Side-chain replacements in a minibinder against an LprI family protein

A single tyrosine stands among the leucines and charged residues of the binding site considered here, with mostly acidic surface to one side and a run of lysines and arginines to the other. The target is a lysozyme inhibitor LprI family protein from Paraburkholderia, possibly one domain of it, and the binder is a 70-residue miniprotein. Every structure, gain, loss and neutral effect described here is a computational estimate, not a measurement.

Target sequence: MKRTLMMCMLGLALSQGARAETSAQYAACRERAGSNAVQVDLCIEKELAVQDTRLNEVYGKLAHQYAKDPAQRKALKTEELAWLKDRDSECQTKDGTGGTRPDCELDKTDSRATELGSRLSQ

Starting binder sequence: SEEKAELLVRLMLALPRYERRKQQYYSFLQSDQNSGGGDDDDDDDFDYLFEQVDEKRSQVEEKILKLLES

Here is the predicted structure of the unmutated complex.
Amino acid sequence: MKRTLMMCMLGLALSQGARAETSAQYAACRERAGSNAVQVDLCIEKELAVQDTRLNEVYGKLAHQYAKDPAQRKALKTEELAWLKDRDSECQTKDGTGGTRPDCELDKTDSRATELGSRLSQ
Amino acid sequence: SEEKAELLVRLMLALPRYERRKQQYYSFLQSDQNSGGGDDDDDDDFDYLFEQVDEKRSQVEEKILKLLES
């Protein structure tokens, strides 16, 4: 009982203070890339694809959770639309390197997937 | 030039993002219901977002072409 509780707490509580949920593969990629701008962008774009998938999955689970509550499903859709507009606006480039900043998009998408995940019934 | 080649590669790395974003918008739109459009103002907002993705992709493509011409 006592030992099982402590092992569960240790296994579950580690590093939960950081809200970032980017993959270990991303961290290793960034370490290898160092300050090489192309390699950094490659790391970011790969991880953004992962976090886009995570966001899409957690949004779908929330929509399913609200299947019998049309008002909450509508509110979720409206909220996500506003978030999409905010991501595009805040991440818009100002120096002409591209349409939007991939590092900005990654941070926002990771944070959004984490936030929506926290709303799931569990 | 190495600087031009680097910028070209970085712009090209960004292009697949815009197709993935369109798929993401479609995913959010479909999860609400299978009703065939025309229901509310949120559908019009998604149309706007689809148009914005195409515009941003075009801006990136235009920069690529401009670099290739210089």

The binder has two helices joined by a loop. The first runs from the target's Val38, past its Asp41, Glu45 and Asp52, to that tyrosine, Tyr59. The second begins with several aspartates facing the target's Lys74, Lys77 and Lys85. Each mutant carries one replacement in the binder and is compared with the incumbent, the best design so far.

The first mutant, G38S, replaces a loop glycine that has no steady contact with the target. It is neither a better nor a poorer predicted binder. The serine also stays clear of the target, which probably explains the tolerance, although the binder's Asp32 loses its salt bridge to the target's Arg73.

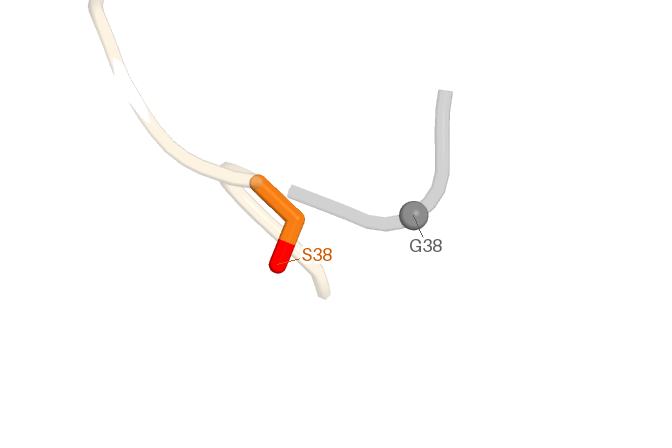
Close-up of G38S, with the old binder laid onto the new pose and no target residue near enough to draw; close-ups show old side chains in gray, new ones in orange and target residues in blue. Dashes in these pictures mark polar contacts in a single prediction; the text counts only contacts that most of the models share.

Y18F removes the hydroxyl from a first-helix tyrosine that grazes the target's Gly99 and Thr100. Predicted binding is essentially unchanged. The phenylalanine makes no steady contact, suggesting that the original touch contributes little.

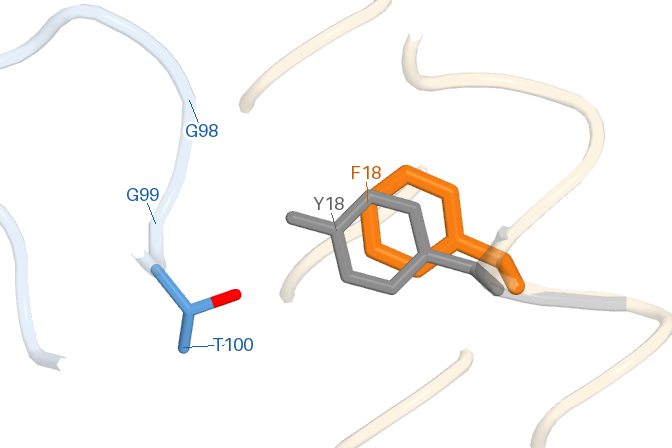
Y18F beside the target's Gly98, Gly99 and Thr100.

In the second helix, Asp45 rests against the target's Leu81 and Lys85 and forms a salt bridge with the lysine. The replacement D45N gives an equivalent predicted binder. Asparagine keeps both contacts and hydrogen bonds to Lys85, while the binder's Asp40 gains a salt bridge to the target's Lys77. In this setting, these may offset the lost charge pair.

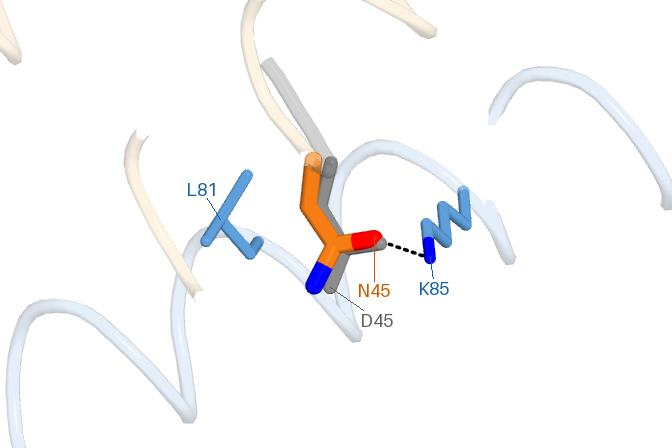
D45N with the target's Leu81 and Lys85.

R10M alters a first-helix arginine that lies across the target's Ala37, Val38 and Asp41, pairing with the aspartate. The mutant is a poorer predicted binder. The pose shifts, methionine merely brushes the target's Thr97, and the binder's Leu13 leaves the target's Leu42. An uncharged side chain cannot sustain the salt bridge, which probably helps to position this end of the helix.

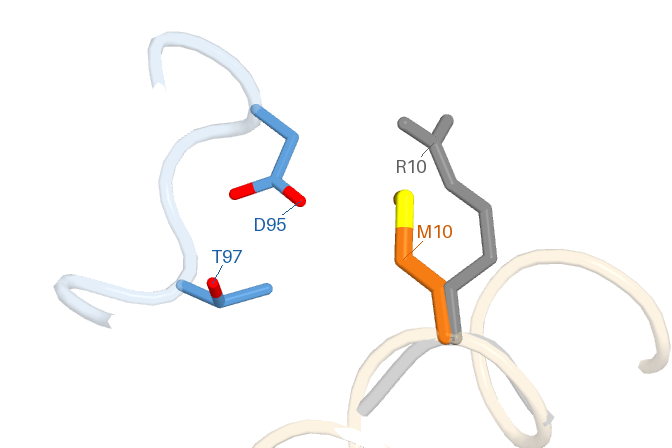
R10M with the target's Asp95 and Thr97, the old binder laid onto the new pose.

Further along the helix, Ser31 touches the target's Tyr59 and hydrogen bonds through its backbone to the target's Arg73. With S31D, predicted binding stays about level. Aspartate loses the tyrosine contact but keeps the backbone bond, which needs no particular side chain and may account for the tolerance.

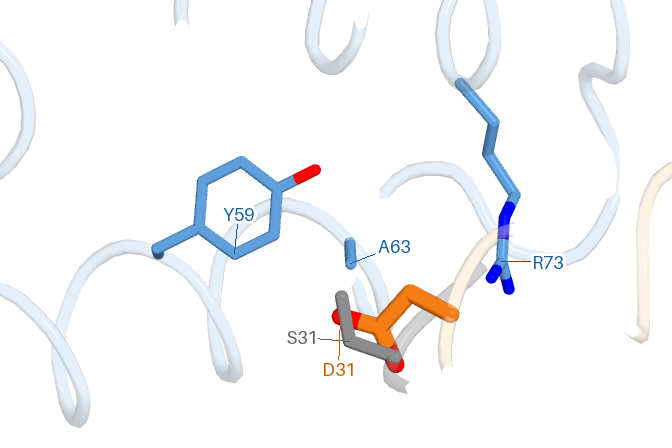
S31D near the target's Tyr59, Ala63 and Arg73.

V9E puts a charge in place of a first-helix valine that rests on the target's Val38. The result is a better predicted binder, and it becomes the incumbent. Glutamate keeps the Val38 contact, presumably through its methylene groups, and the binder's distant Asp39 gains a salt bridge to the target's Lys74. Glutamate generally suits a helix better than valine does, which may contribute, but the local contacts do not explain the gain.

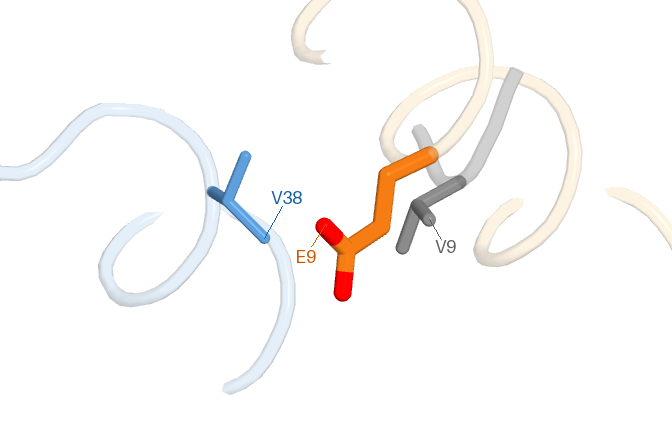
V9E against the target's Val38.

The binder's Arg17 forms salt bridges with the target's Glu45 and Glu105, lies against Leu48 and Pro102, and hydrogen bonds to Thr100. Replacing it, in R17Q, yields a poorer predicted binder. Glutamine retains only the interactions with Thr100, and the binder's Glu6 and Glu9 leave the target's Val38. Hydrogen bonding alone seems an inadequate substitute for a long cation between two glutamates.

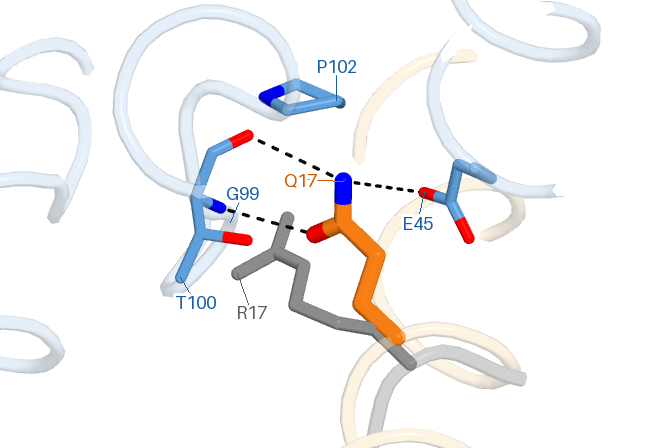
R17Q among the target's Glu45, Gly99, Thr100 and Pro102, the old binder laid onto the new pose.

D39T replaces the loop aspartate that now pairs with the target's Lys74. This mutant is a better predicted binder and takes over as the incumbent, carrying V9E with it. Threonine makes no steady contact, but the binder's neighbouring Asp40 now forms salt bridges with both Lys74 and Lys77. Removing one charge from a crowded acidic stretch may let a better placed aspartate reach the lysines.

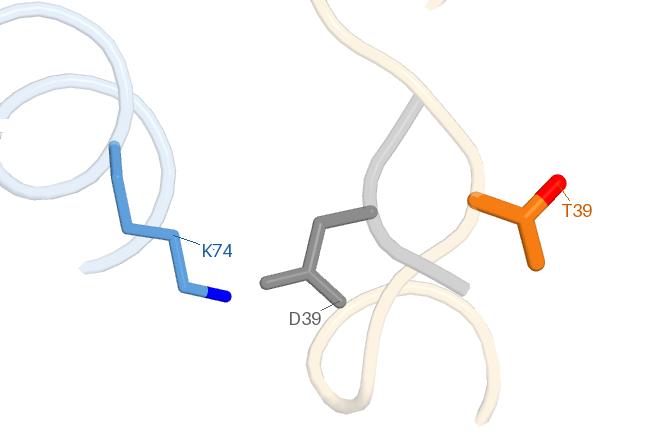
D39T and the target's Lys74.

Tyr26, in the first helix, has no steady contact with the target. Its replacement, Y26K, produces a far poorer predicted binder. Lysine makes no contact either, while the binder's Arg10 leaves the target's Ala37 and its Gln59 leaves the target's Thr97 and Gly98. The ring may support the binder's own fold, though the interface contacts cannot establish that.

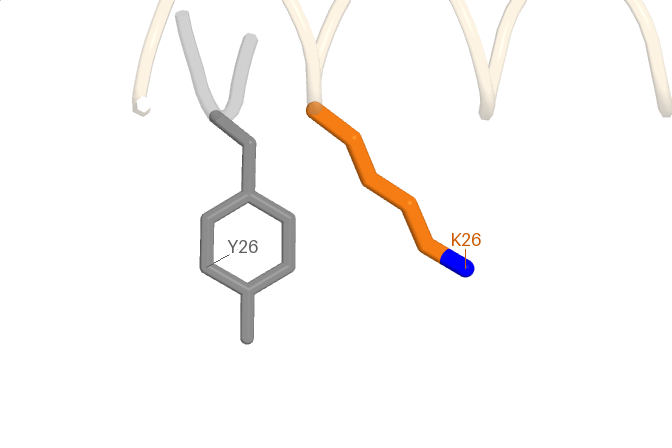
Y26K, with no target residue near enough to draw.

D45N now returns in an incumbent carrying V9E and D39T, where the aspartate still touches the target's Leu81 and pairs with Lys85. This time the mutant is a poorer predicted binder. Asparagine again keeps both contacts and exchanges the salt bridge for a hydrogen bond, and the binder's Ser27 and Gln59 lose contacts elsewhere. Because the binder's Asp40 already pairs with Lys77, the compensation seen earlier may no longer be available.

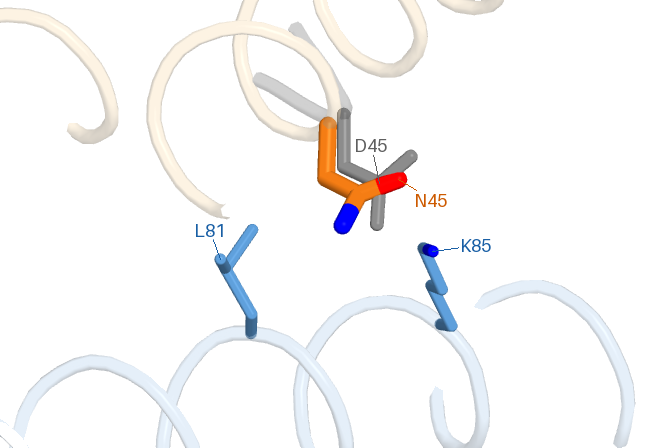
D45N in the later background, with the target's Leu81 and Lys85.

G37D adds a side chain to a loop glycine that only skims the target's Arg73. A poorer predicted binder results. The aspartate finds no steady partner, and the binder's Ser35 loses a hydrogen bond to the backbone of the target's Ala63. The loop may need a conformation that glycine adopts more readily than other residues.

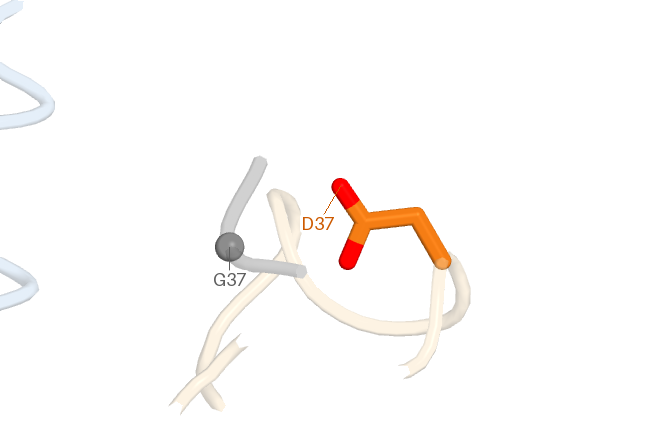
G37D, with the old binder laid onto the new pose and no target residue near enough to draw.

E55K reverses the charge of a second-helix glutamate with no steady target contact. As a predicted binder, the mutant is on a par with the incumbent, which stays. Lysine is equally uninvolved, so charge here appears to matter little.

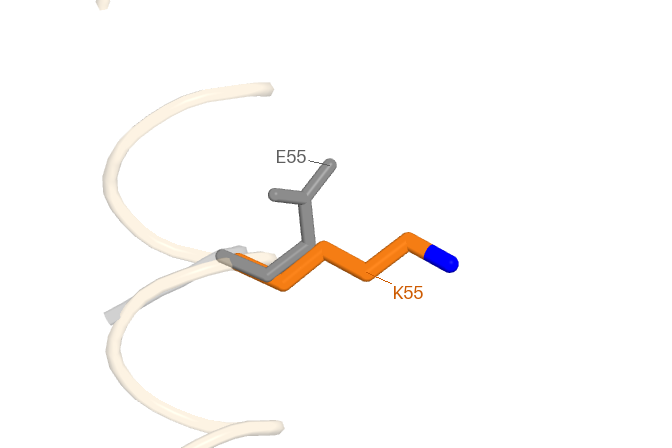
E55K, with no target residue near enough to draw.

The binder's Phe28 sits among the target's Leu55, Asn56, Tyr59, Glu80 and Leu84. F28I makes for a poorer predicted binder. Isoleucine reaches only Tyr59, and the binder's Ser27 and Ser35 also lose contacts. Hydrophobicity alone is apparently insufficient, since a shorter, branched side chain cannot span the space that the flat ring fills.

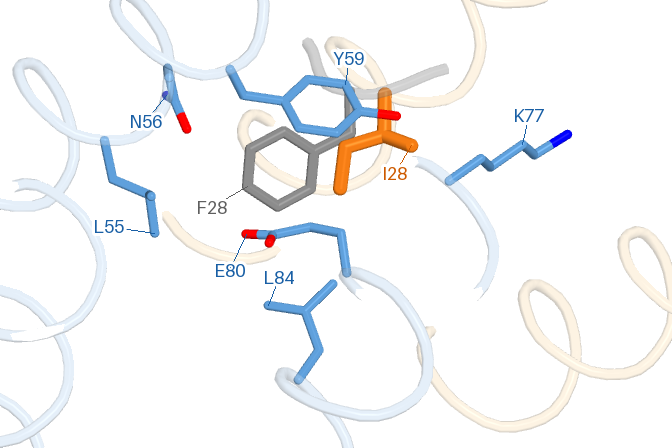
F28I among the target's Leu55, Asn56, Tyr59, Lys77, Glu80 and Leu84.

One helical turn earlier, Gln24 hydrogen bonds to the target's Asp52, Asn56 and Arg87. With Q24T, the design is a much poorer predicted binder. Threonine makes only glancing contact with Asp52 and Asn56, and the binder's Arg20 and Phe28 each lose some packing. Glutamine's amide both donates and accepts hydrogen bonds at the end of a long arm, and threonine is probably too short to serve this mixed set of partners.

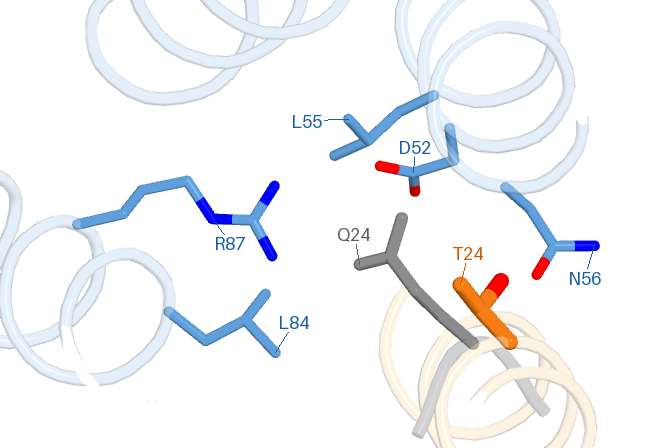
Q24T with the target's Asp52, Leu55, Asn56, Leu84 and Arg87.

R20M removes an arginine that forms salt bridges with the target's Glu45 and Asp52 and lies over Ala49. This mutant is a far poorer predicted binder. Methionine keeps only the Ala49 contact, and the binder's Gln24 loses its hold on the target's Asn56. The positive charge probably both satisfies the acidic surface and steadies the adjacent hydrogen bonds.

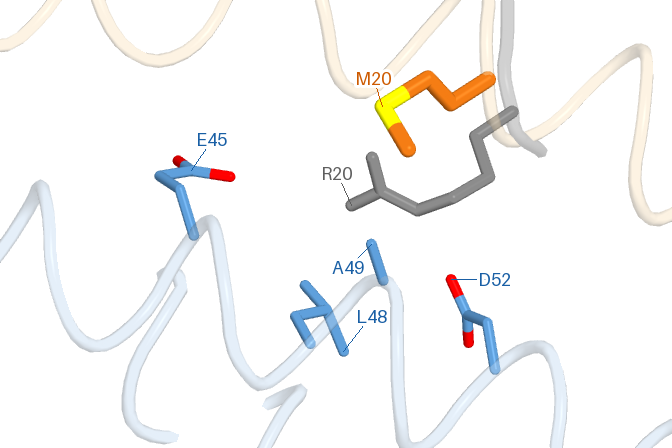
R20M beside the target's Glu45, Leu48, Ala49 and Asp52.

R10L revisits the arginine that covers the target's Ala37 and Val38 and pairs with its Asp41. Here the predicted binder is poorer by a wide margin. Leucine has no steady contact, the pose shifts, and the binder's Arg17 takes over the salt bridge to Asp41, just as with methionine. Both results suggest that a charge at position 10 keeps the helix in register.

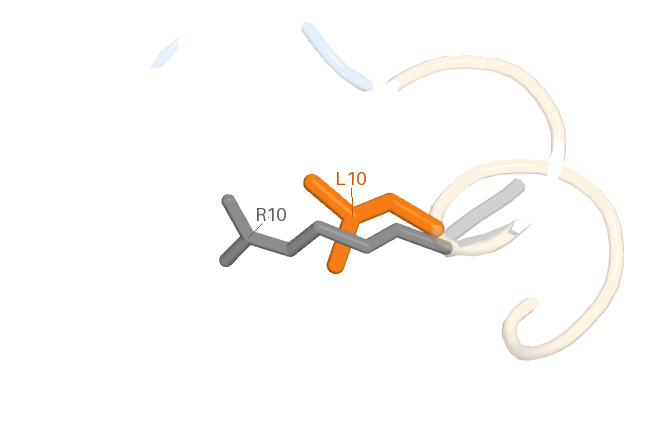
R10L, with the old binder laid onto the new pose and no target residue near enough to draw.

The binder's Leu29 makes only slight contact with the target's Lys77. L29R turns out to be a much poorer predicted binder. Arginine finds no steady partner, and the binder's distant Arg10 comes away from the target's Ala37, Val38 and Asp41. A positive charge near Lys77 may be unfavourable, or the leucine may support the binder's fold; the contacts do not decide between these explanations.

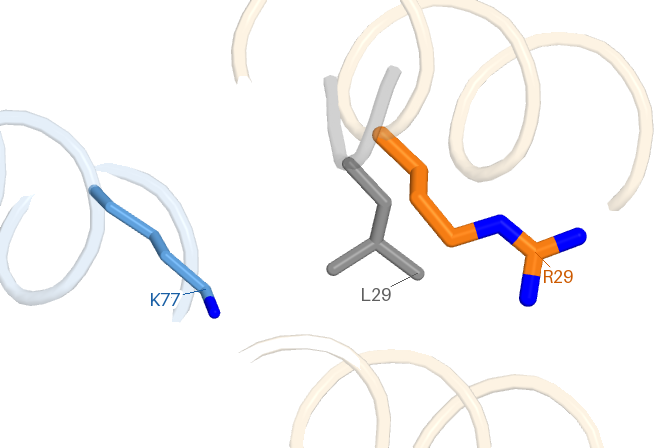
L29R near the target's Lys77.

G37W places a large aromatic group at the loop glycine that skims the target's Arg73. The mutant is a far poorer predicted binder. Tryptophan does lie against the target's Ala67, Pro70 and Arg73, but the pose shifts, and the binder's Glu9 and Arg10 leave the target's Val38. As with aspartate, giving up glycine may constrain the loop, and the new local contacts apparently fail to repay the disturbance.

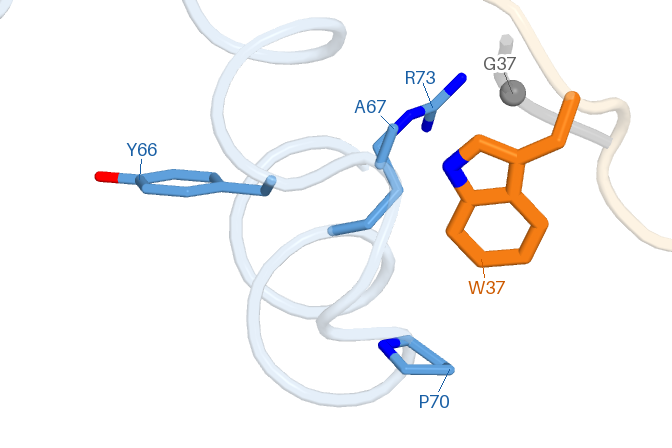
G37W with the target's Tyr66, Ala67, Pro70 and Arg73, the old binder laid onto the new pose.

D41E lengthens a binder aspartate at the start of the second helix that pairs with the target's Lys74. Predicted binding shows no clear change, and the incumbent stays. Glutamate keeps the salt bridge, probably because the flexible lysine accommodates either length.

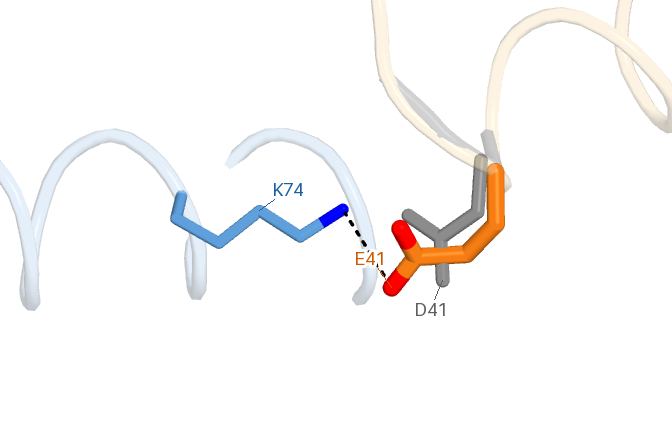
D41E with the target's Lys74.

The best design therefore carries V9E and D39T. It is a far better predicted binder than the starting design, and its interface is modelled with confidence.

Final binder sequence: SEEKAELLERLMLALPRYERRKQQYYSFLQSDQNSGGGTDDDDDDFDYLFEQVDEKRSQVEEKILKLLES

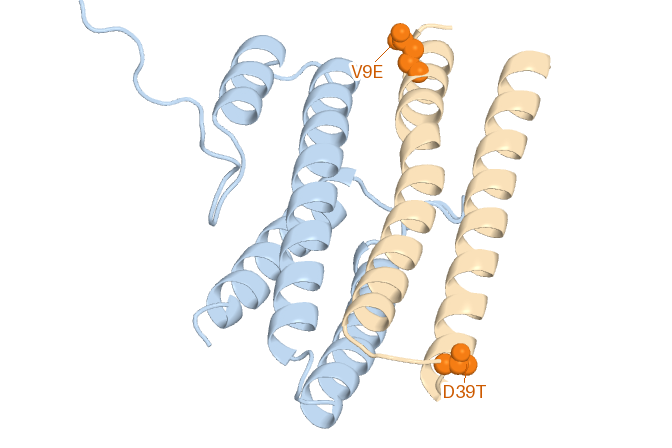
The whole final complex, with the target in pale blue, the binder in pale orange and the side chains that differ from the start as orange spheres.

The predictions favor a first helix that presents long positive side chains to the target's acidic surface: Arg10 to Asp41, Arg17 to Glu45 and Glu105, and Arg20 to Glu45 and Asp52. They also favor a long amide at binder position 24, reaching the target's Asp52, Asn56 and Arg87, and an aromatic ring at position 28, among its Leu55, Tyr59 and Leu84. Glutamate is preferred to valine at position 9, for reasons that remain uncertain.

Opposite the target's Lys74, Lys77 and Lys85, the predictions favor well placed acids over the greatest number of them, with binder positions 40 and 45 acidic and threonine at 39. Conservative changes at binder positions 18, 38 and 41, and changes of charge at 31 and 55, appear tolerated. The replacements to avoid are those that neutralize the three arginines, shorten Gln24 or Phe28, add a side chain at Gly37, or put a positive charge in place of Tyr26 or Leu29, even though those last three positions scarcely contact the target.